The target was the sulfur carrier subunit of molybdopterin synthase from Armatimonadota, a small protein involved in making the molybdenum cofactor. Its site took in strand residues, neighboring loops, the edge of a helix and the C-terminal tail.

Target sequence: MTFEVKLFAYLREEHGDSVVVDSSPTAEALLERLYSMGIDTSACRLAVNQEFVEPSFAIKEGDELAVIPPVSGG

The starting design was a helical minibinder of 91 residues: SAARKRRLLRRLRRVLAGDPALREVVLAFFDRGDFDFERQLRSVDAAAIAEVSDEVIAAVREVVRDELGADYGDFFYKQLQRLRRRARRLQ

Folding the sequences together gives this model.
């Protein structure tokens, strides 16, 4: 399933405003896929339609997706 | 960066000086990465959070916008509005 995911803060600076990714439609799978593509999501959370979600959350087509990084980044 | 985090936390403490319950939730998020606001409402003074003014929430928004970018500030602002609504329902 193909998703467009917004990137915030230092992720945006490093990788751009958004990224297109194919993954299984769960928050955990999406974050893992991004990590495999070189985007360090290890300390990040996914927001779906401007709400934080659990790792098992089922993402649907049309959901607005954002990766919310930790403050320090380091 | 560590300096940005320290400055963010200092500024948040200042704007939340009069709102200790909300301050605890906000600092848990930015200092410890605690994203579970619903669980936190069970451990803090939810009645105090229900009464937090729009002006305070807007001040937090501006600090976060300044330090982490407009999108992050606007996102967090919405989370605080949602948190206050949930606290109001508990009353």
């Amino acid at each position: 399933m193909t998703f467009e995911v917004k990137l915030f803060a230092y992720l945006r600076e490093e990788h751009g405003d958004s990224v297109v990714v194919d993954s299984s439609p769960t928050a955990e799978a999406l974050l893992e896929r991004l990590y495999s593509m070189g985007i360090d999501t290890s300390a990040c959370r996914l927001a779906v339609n401007q709400e934080f979600v659990e790792p098992s959350f089922a993402i649907k087509e049309g959901d607005e997706l954002a990766v919310i990084p930790p403050v320090s980044g380091g | 960066s560590a300096a940005r985090k320290r400055r963010l936390l200092r500024r948040l403490r200042r704007v939340l000086a009069g709102d200790p319950a909300l301050r605890e939730v906000v600092l848990a998020f930015f200092d410890r990465g605690d994203f579970d606001f619903e669980r936190q409402l069970r451990s803090v003074d939810a009645a105090a959070i229900a009464e937090v003014s729009d002006e305070v929430i807007a001040a937090v928004r501006e600090v976060v916008r300044d330090e982490l970018g407009a999108d992050y500030g606007d996102f967090f602002y919405k989370q605080l509005q949602r948190l206050r609504r949930r606290a109001r329902r508990l009353q």

At the outset, the binder's last helix lay across the target's F8, A47, Q50 and I68, while other parts of the binder reached R45, F52 and, in the tail, V71. All structures and binding effects described here came from computer models, and none is an experimental measurement.

## Design 1: positions 29 and 35

The first design changed F to Y at position 29, in the binder's second helix, and F to M at position 35, in the following loop. Both phenylalanines had rested on the target's F52, and F35 also met R45.

The pair was predicted to strengthen binding, and it became the best design so far. Y29 stayed on F52. M35 kept the old contacts, reached the target's P70 and made a backbone hydrogen bond to R45, although the binder's Y72 lost its packing against P69. Flexible methionine may have fitted better than a rigid ring, but neither substitution was tested alone.

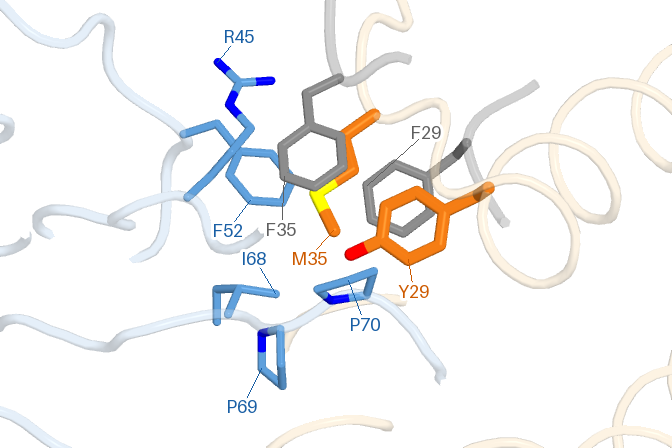
F to Y at position 29 and F to M at position 35 near the target's R45, F52 and P70, with old side chains gray, new ones orange and target residues blue. The close-ups each come from a single predicted structure, whose polar contacts are dashed; the description keeps to bonds found in a majority of the models.

## Design 2: position 79

Next came Q to N at position 79, in the last helix, where glutamine had hydrogen-bonded to the backbone of the target's Q50.

This was predicted to be harmless but brought no gain, so it was not kept. Asparagine made the same bond, suggesting that a shorter amide could still reach.

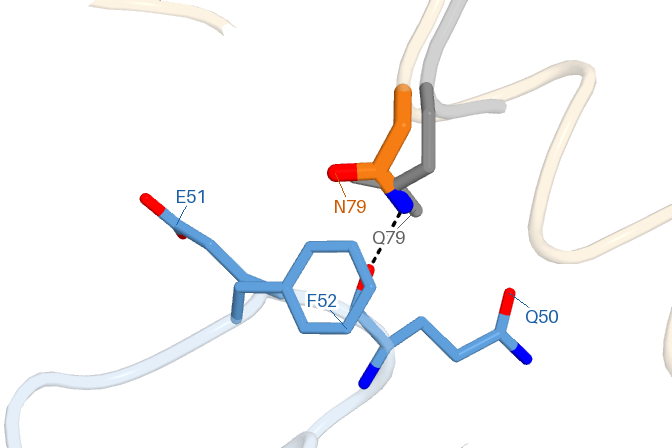
Q to N at position 79, beside the target's Q50, E51 and F52.

## Design 3: position 75

One turn earlier in that helix, the substitution was F to Q at position 75. The ring had nestled among the target's F8, A47, Q50, F52 and I68.

Predicted affinity was far lower, and the binder could no longer be placed reliably. A polar amide was probably a poor replacement for a ring covering such a hydrophobic patch.

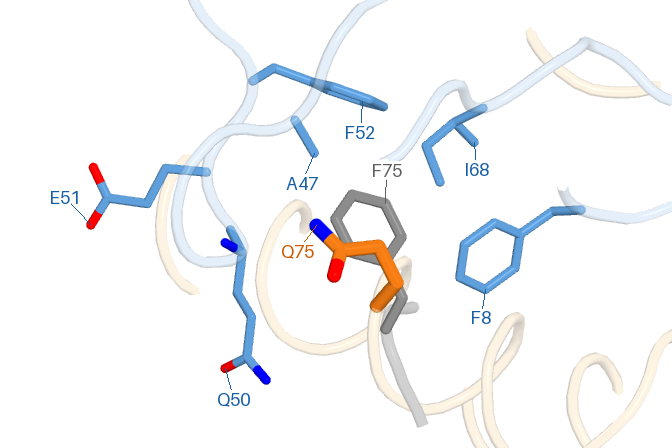
F to Q at position 75, among the target's F8, A47, Q50, F52 and I68.

## Design 4: positions 30 and 72

This design combined F to M at position 30 with Y to V at position 72. F30 had touched the target's V71. Y72, in the last helix, had lain against F8, A9 and I68 and hydrogen-bonded to the backbone of P69.

The combination was predicted to be very harmful, leaving no trustworthy model of the complex. Valine lacks both the reach and the hydroxyl of tyrosine, though losing the ring at position 30 may also have mattered.

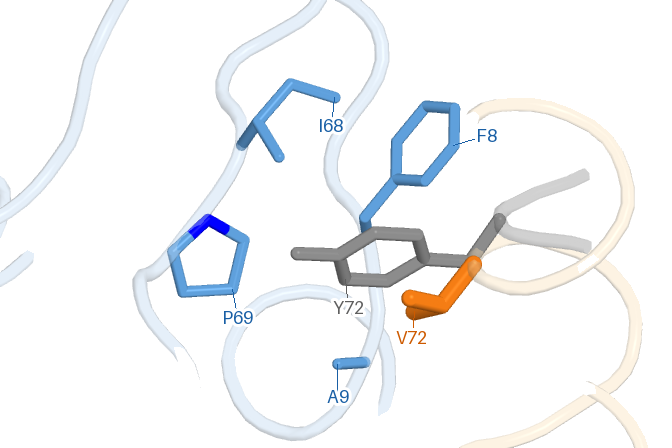
Y to V at position 72, with the target's F8, A9, I68 and P69.

## Design 5: position 29

Here the only substitution was Y to M at position 29, where tyrosine had leaned on the target's F52.

The design was predicted to bind more weakly. Methionine found no lasting contact with the target, which suggested that an aromatic ring was better suited to meeting F52 from here.

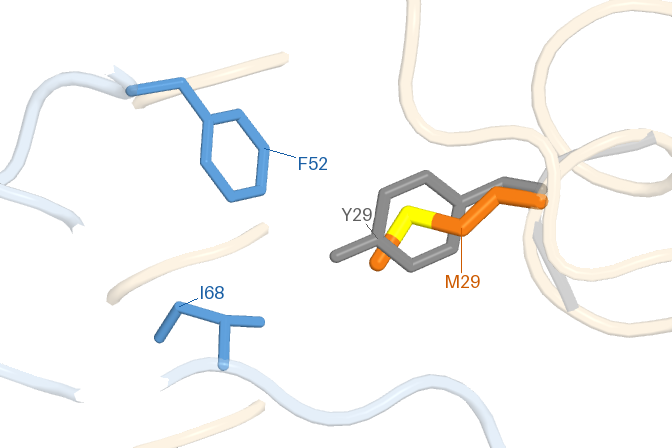
Y to M at position 29, near the target's F52 and I68.

## Design 6: positions 29 and 68

Y to F at position 29 was paired with L to K at position 68, in the fifth helix. Y29 had contacted the target's F52, and L68 its V71.

Predicted affinity fell sharply, and the binding arrangement became uncertain. Since the starting design had accommodated F29, the likelier cause was lysine, which put a charge where leucine had met a nonpolar side chain. That substitution was not tested separately.

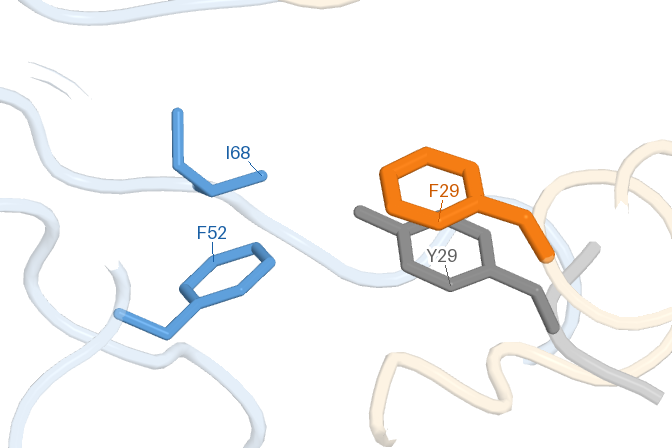
Y to F at position 29, near the target's F52 and I68.

## Design 7: positions 35, 77 and 79

The substitutions were M to F at position 35, Y to L at position 77 and Q to N at position 79. M35 had engaged the target's R45, F52 and P70, Y77 had no regular partner on the target, and Q79 had bonded to the Q50 backbone.

Together they were predicted to weaken binding. F35 retained packing with R45 and F52 but lost P70 and the backbone hydrogen bond. L77 stayed clear of the target, and N79 only grazed Q50. Because N79 alone had been tolerated, position 35 was a plausible cause, though position 77 could have affected the binder's fold.

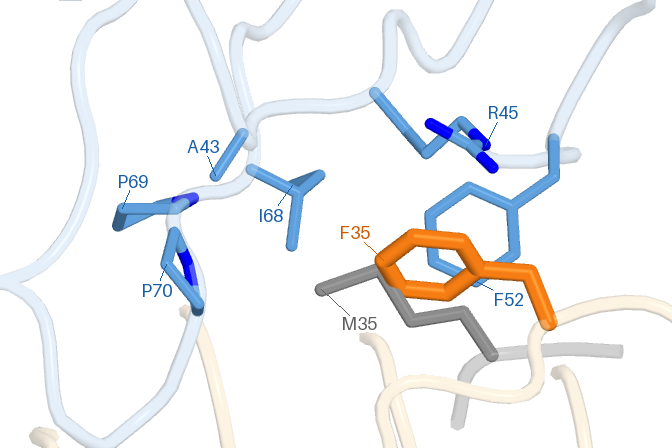
M to F at position 35, with the target's R45, F52, I68, P69 and P70.

## Design 8: position 71

Near the start of the last helix came D to V at position 71. The aspartate had rested against the target's F8, and in the starting design it had also formed a salt bridge with R12.

This was predicted to be harmful. Valine still touched F8, but the binder's neighboring Y72 lost its hydrogen bond to the target's P69. The branched side chain may have nudged the helix, and it could not pair with arginine.

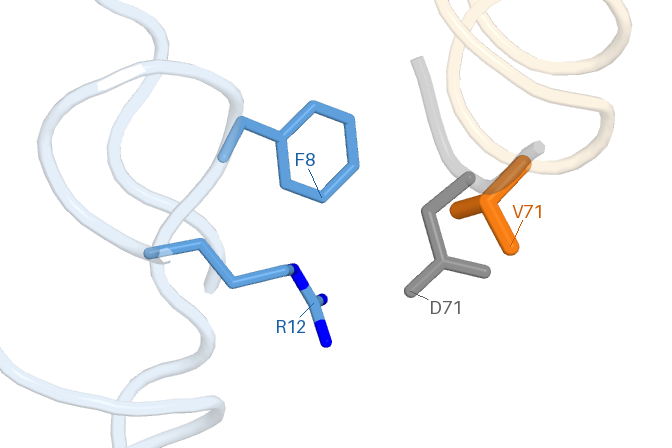
D to V at position 71, beside the target's F8 and R12.

## Design 9: position 36

Back in the binder's loop, the substitution was D to F at position 36. Aspartate had only brushed the target's R45.

The change was predicted to be helpful and gave a new best design so far. Phenylalanine settled against R45. An acid might seem the natural partner for arginine, but arginine's long chain and flat guanidinium group also suit a ring, which probably made the fuller contact here.

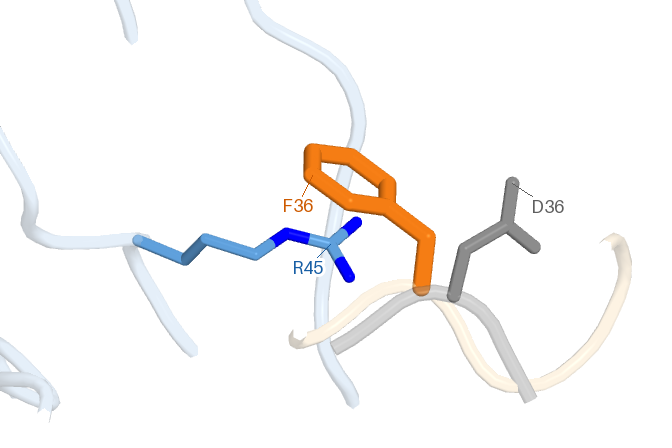
D to F at position 36, next to the target's R45.

## Design 10: position 37

The following residue began the third helix, and the substitution was F to L at position 37. Its ring had lain against the target's F52.

This design was predicted to bind more tightly and became the best design so far. Yet leucine made only glancing contact with F52, so the contacts did not explain the gain. A smaller side chain may have relieved crowding.

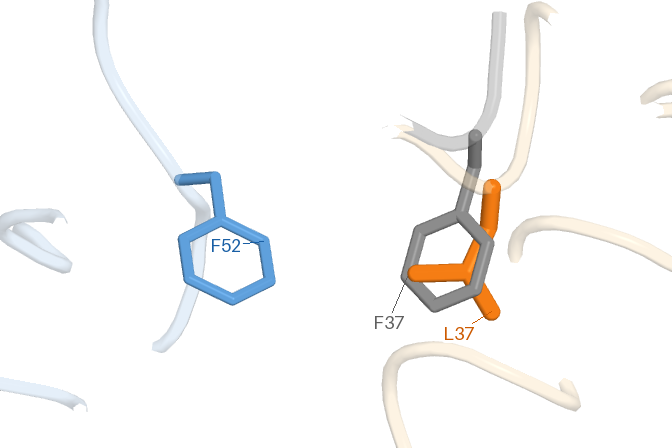
F to L at position 37, near the target's F52.

## Design 11: positions 29 and 71

Y to K at position 29 came with D to Q at position 71. Y29 had met the target's F52, while D71 had touched F8 and formed a salt bridge with R12.

Predicted affinity was much lower, with no dependable placement of the binder. An aromatic contact and a charge pairing had been removed together, and either loss could have contributed.

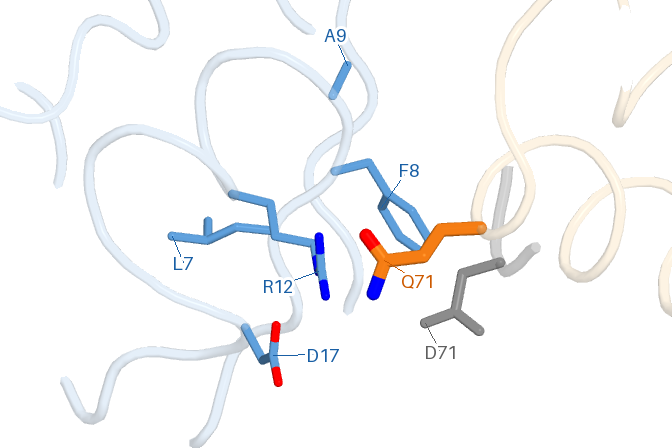
D to Q at position 71, with the target's F8, A9 and R12.

## Design 12: position 19

The next substitution was D to H at position 19, a loop residue with no persistent target contact.

It was predicted to be neutral and was set aside. Histidine also stayed off the target, which probably explained the lack of effect.

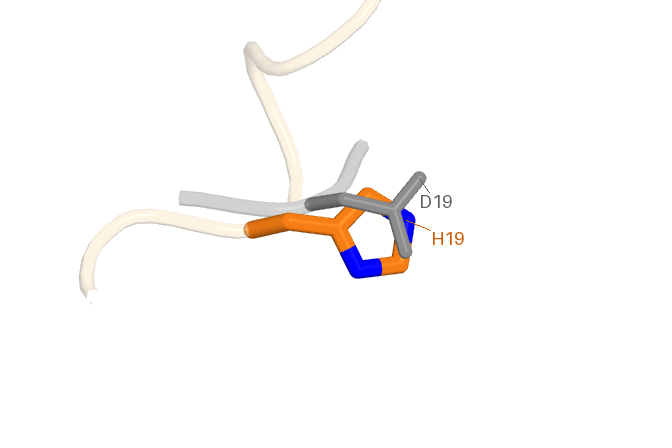
D to H at position 19, with no target residue close enough to draw.

## Design 13: position 89

Near the binder's C-terminus came R to A at position 89. The arginine had not engaged the target.

Predicted affinity was essentially unchanged, and the best design so far stood. Alanine made no steady contact either, and it presumably suited the helix well enough.

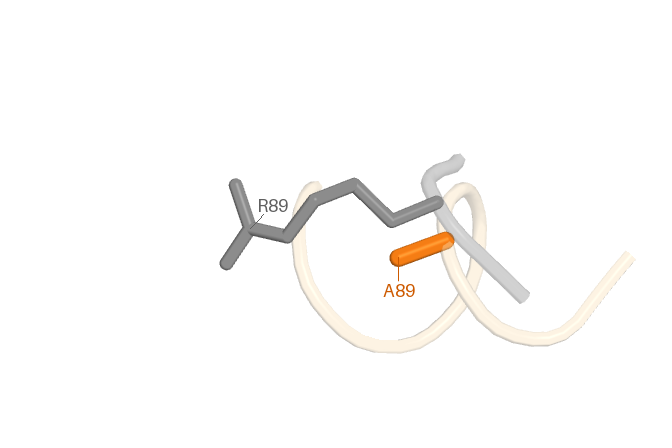
R to A at position 89, with no target residue nearby.

## Design 14: positions 75 and 78

This design joined F to L at position 75 with K to G at position 78. F75 had covered the target's F8, A47, Q50, F52 and I68, and K78 had lain along Q50.

The pair was predicted to weaken binding. Leucine reached the same residues as the ring, glycine lost Q50, and a salt bridge appeared between the binder's R39 and the target's E54. Leucine may have filled the patch less fully, or glycine may have loosened the helix; the effects could not be separated.

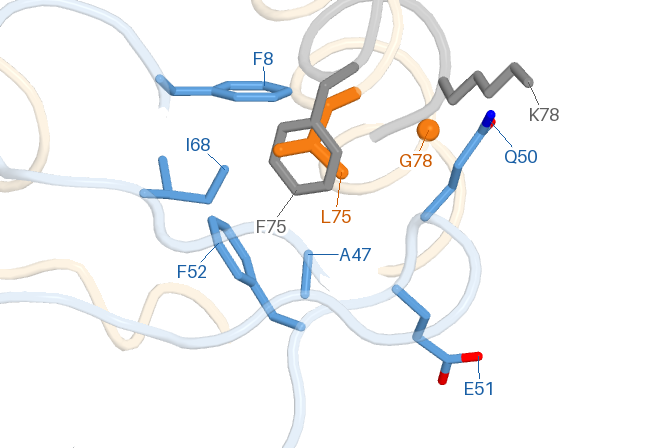
F to L at position 75 and K to G at position 78, with the target's F8, A47, Q50, F52 and I68.

## Design 15: position 57

In the fifth helix, the substitution was I to L at position 57, where isoleucine had no sustained contact with the target.

The swap was predicted to be harmless, without an advantage, and was not adopted. Leucine likewise stayed out of the interface, and its similar size and chemistry probably disturbed little.

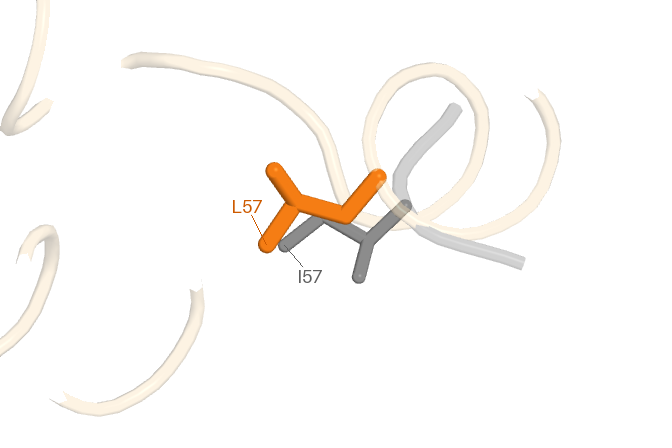
I to L at position 57, too far from the target for any of its residues to appear.

## Design 16: positions 71 and 75

D to E at position 71 accompanied F to E at position 75. D71 had met the target's F8 and R12, and F75 had occupied the patch around A47 and I68.

The design was predicted to bind far more weakly, and no convincing complex emerged. Position 71 had kept its charge, so suspicion fell mainly on burying an acid at position 75. That reading agreed with the earlier glutamine result, although the longer E71 might have contributed.

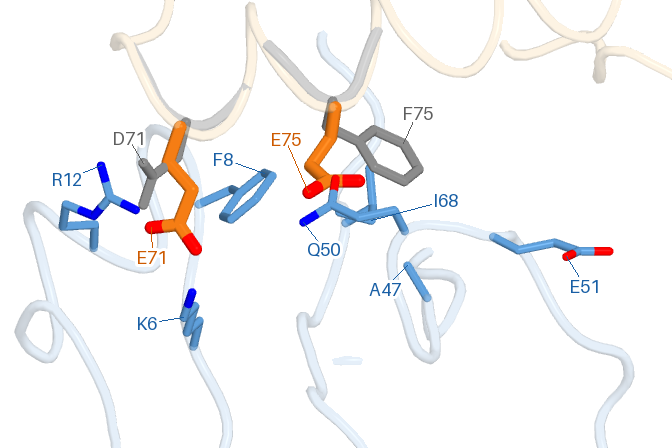
D to E at position 71 and F to E at position 75, laid onto the earlier design's pose, with the target's F8, R12, A47 and I68.

## Design 17: positions 35, 36 and 58

M to F at position 35 and F to D at position 36 came with A to E at position 58, in the fifth helix. By now M35 touched the target's R45, F52, I68, P69 and P70, with its backbone bonded to R45. F36 rested on R45, and A58 lay outside the interface.

The set was predicted to be very harmful. F35 kept R45, F52 and P70 but lost I68, P69 and the hydrogen bond, while neither D36 nor E58 held a target contact. Returning both loop residues to their starting identities probably undid earlier gains, though an effect of E58 could not be excluded.

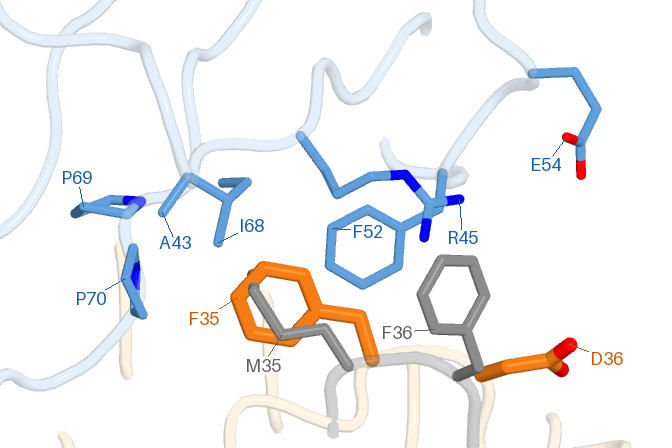
M to F at position 35 and F to D at position 36, with the target's R45, F52, I68, P69 and P70.

## Design 18: positions 2, 46 and 89

The substitutions were A to Y at position 2, A to V at position 46 and R to A at position 89, in the first, fourth and last helices. None of the old residues had consistently touched the target.

Predicted affinity was higher, and all three were kept. Y2 reached G74 at the tip of the target's tail, while V46 and A89 stayed away. The new ring contact was a plausible reason, as A89 alone had been neutral, but V46 might have helped within the binder.

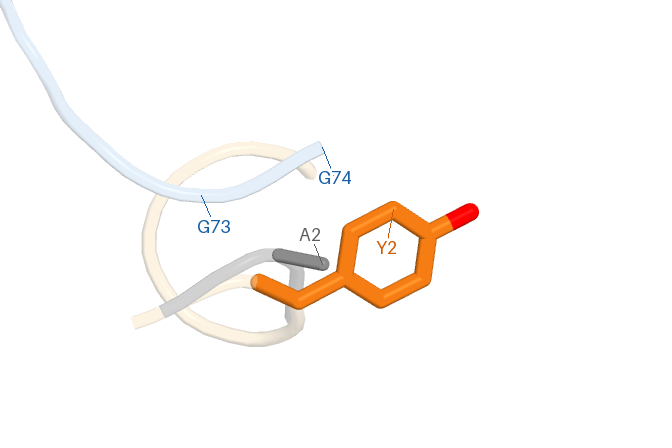
A to Y at position 2, beside the target's G73 and G74.

## What the predictions favored

Design 18 was the best overall and was predicted to bind far more tightly than the starting design, with a confidently modelled interface. It carried Y2, Y29, M35, F36, L37, V46 and A89.

Final sequence: SYARKRRLLRRLRRVLAGDPALREVVLAYFDRGDMFLERQLRSVDVAAIAEVSDEVIAAVREVVRDELGADYGDFFYKQLQRLRRRARALQ

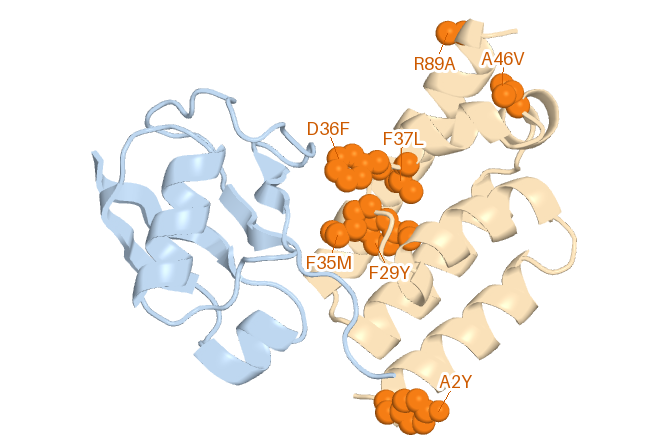
The whole final complex, with the target pale blue, the binder pale orange and side chains that differ from the start shown as orange spheres.

The predictions favored a hydrophobic center, with the binder's F75 covering the target's F8, A47, F52 and I68, and Y72 alongside, bonded to the P69 backbone. Toward the target's F52 and R45, they favored a ring at position 29, flexible methionine at 35, a ring at 36 and the smaller leucine at 37. The target's V71 was held by the binder's K5, L8, F30 and L68, with Y2 farther along the tail, though none of these was tested alone.

At the polar rim, the favored design paired the binder's D71 with the target's R12, and its R4 with E13. The binder's K78, Q79 and R82 hydrogen-bonded to the target's Q50, and asparagine could stand in at 79.

The clearest thing to avoid was a polar or charged side chain at position 75. The predictions also discouraged methionine at 29 and valine at 71 and, less certainly because they came in combinations, lysine at 29 or 68, valine at 72, glycine at 78 and phenylalanine at 35. Lone substitutions away from the interface made little predicted difference.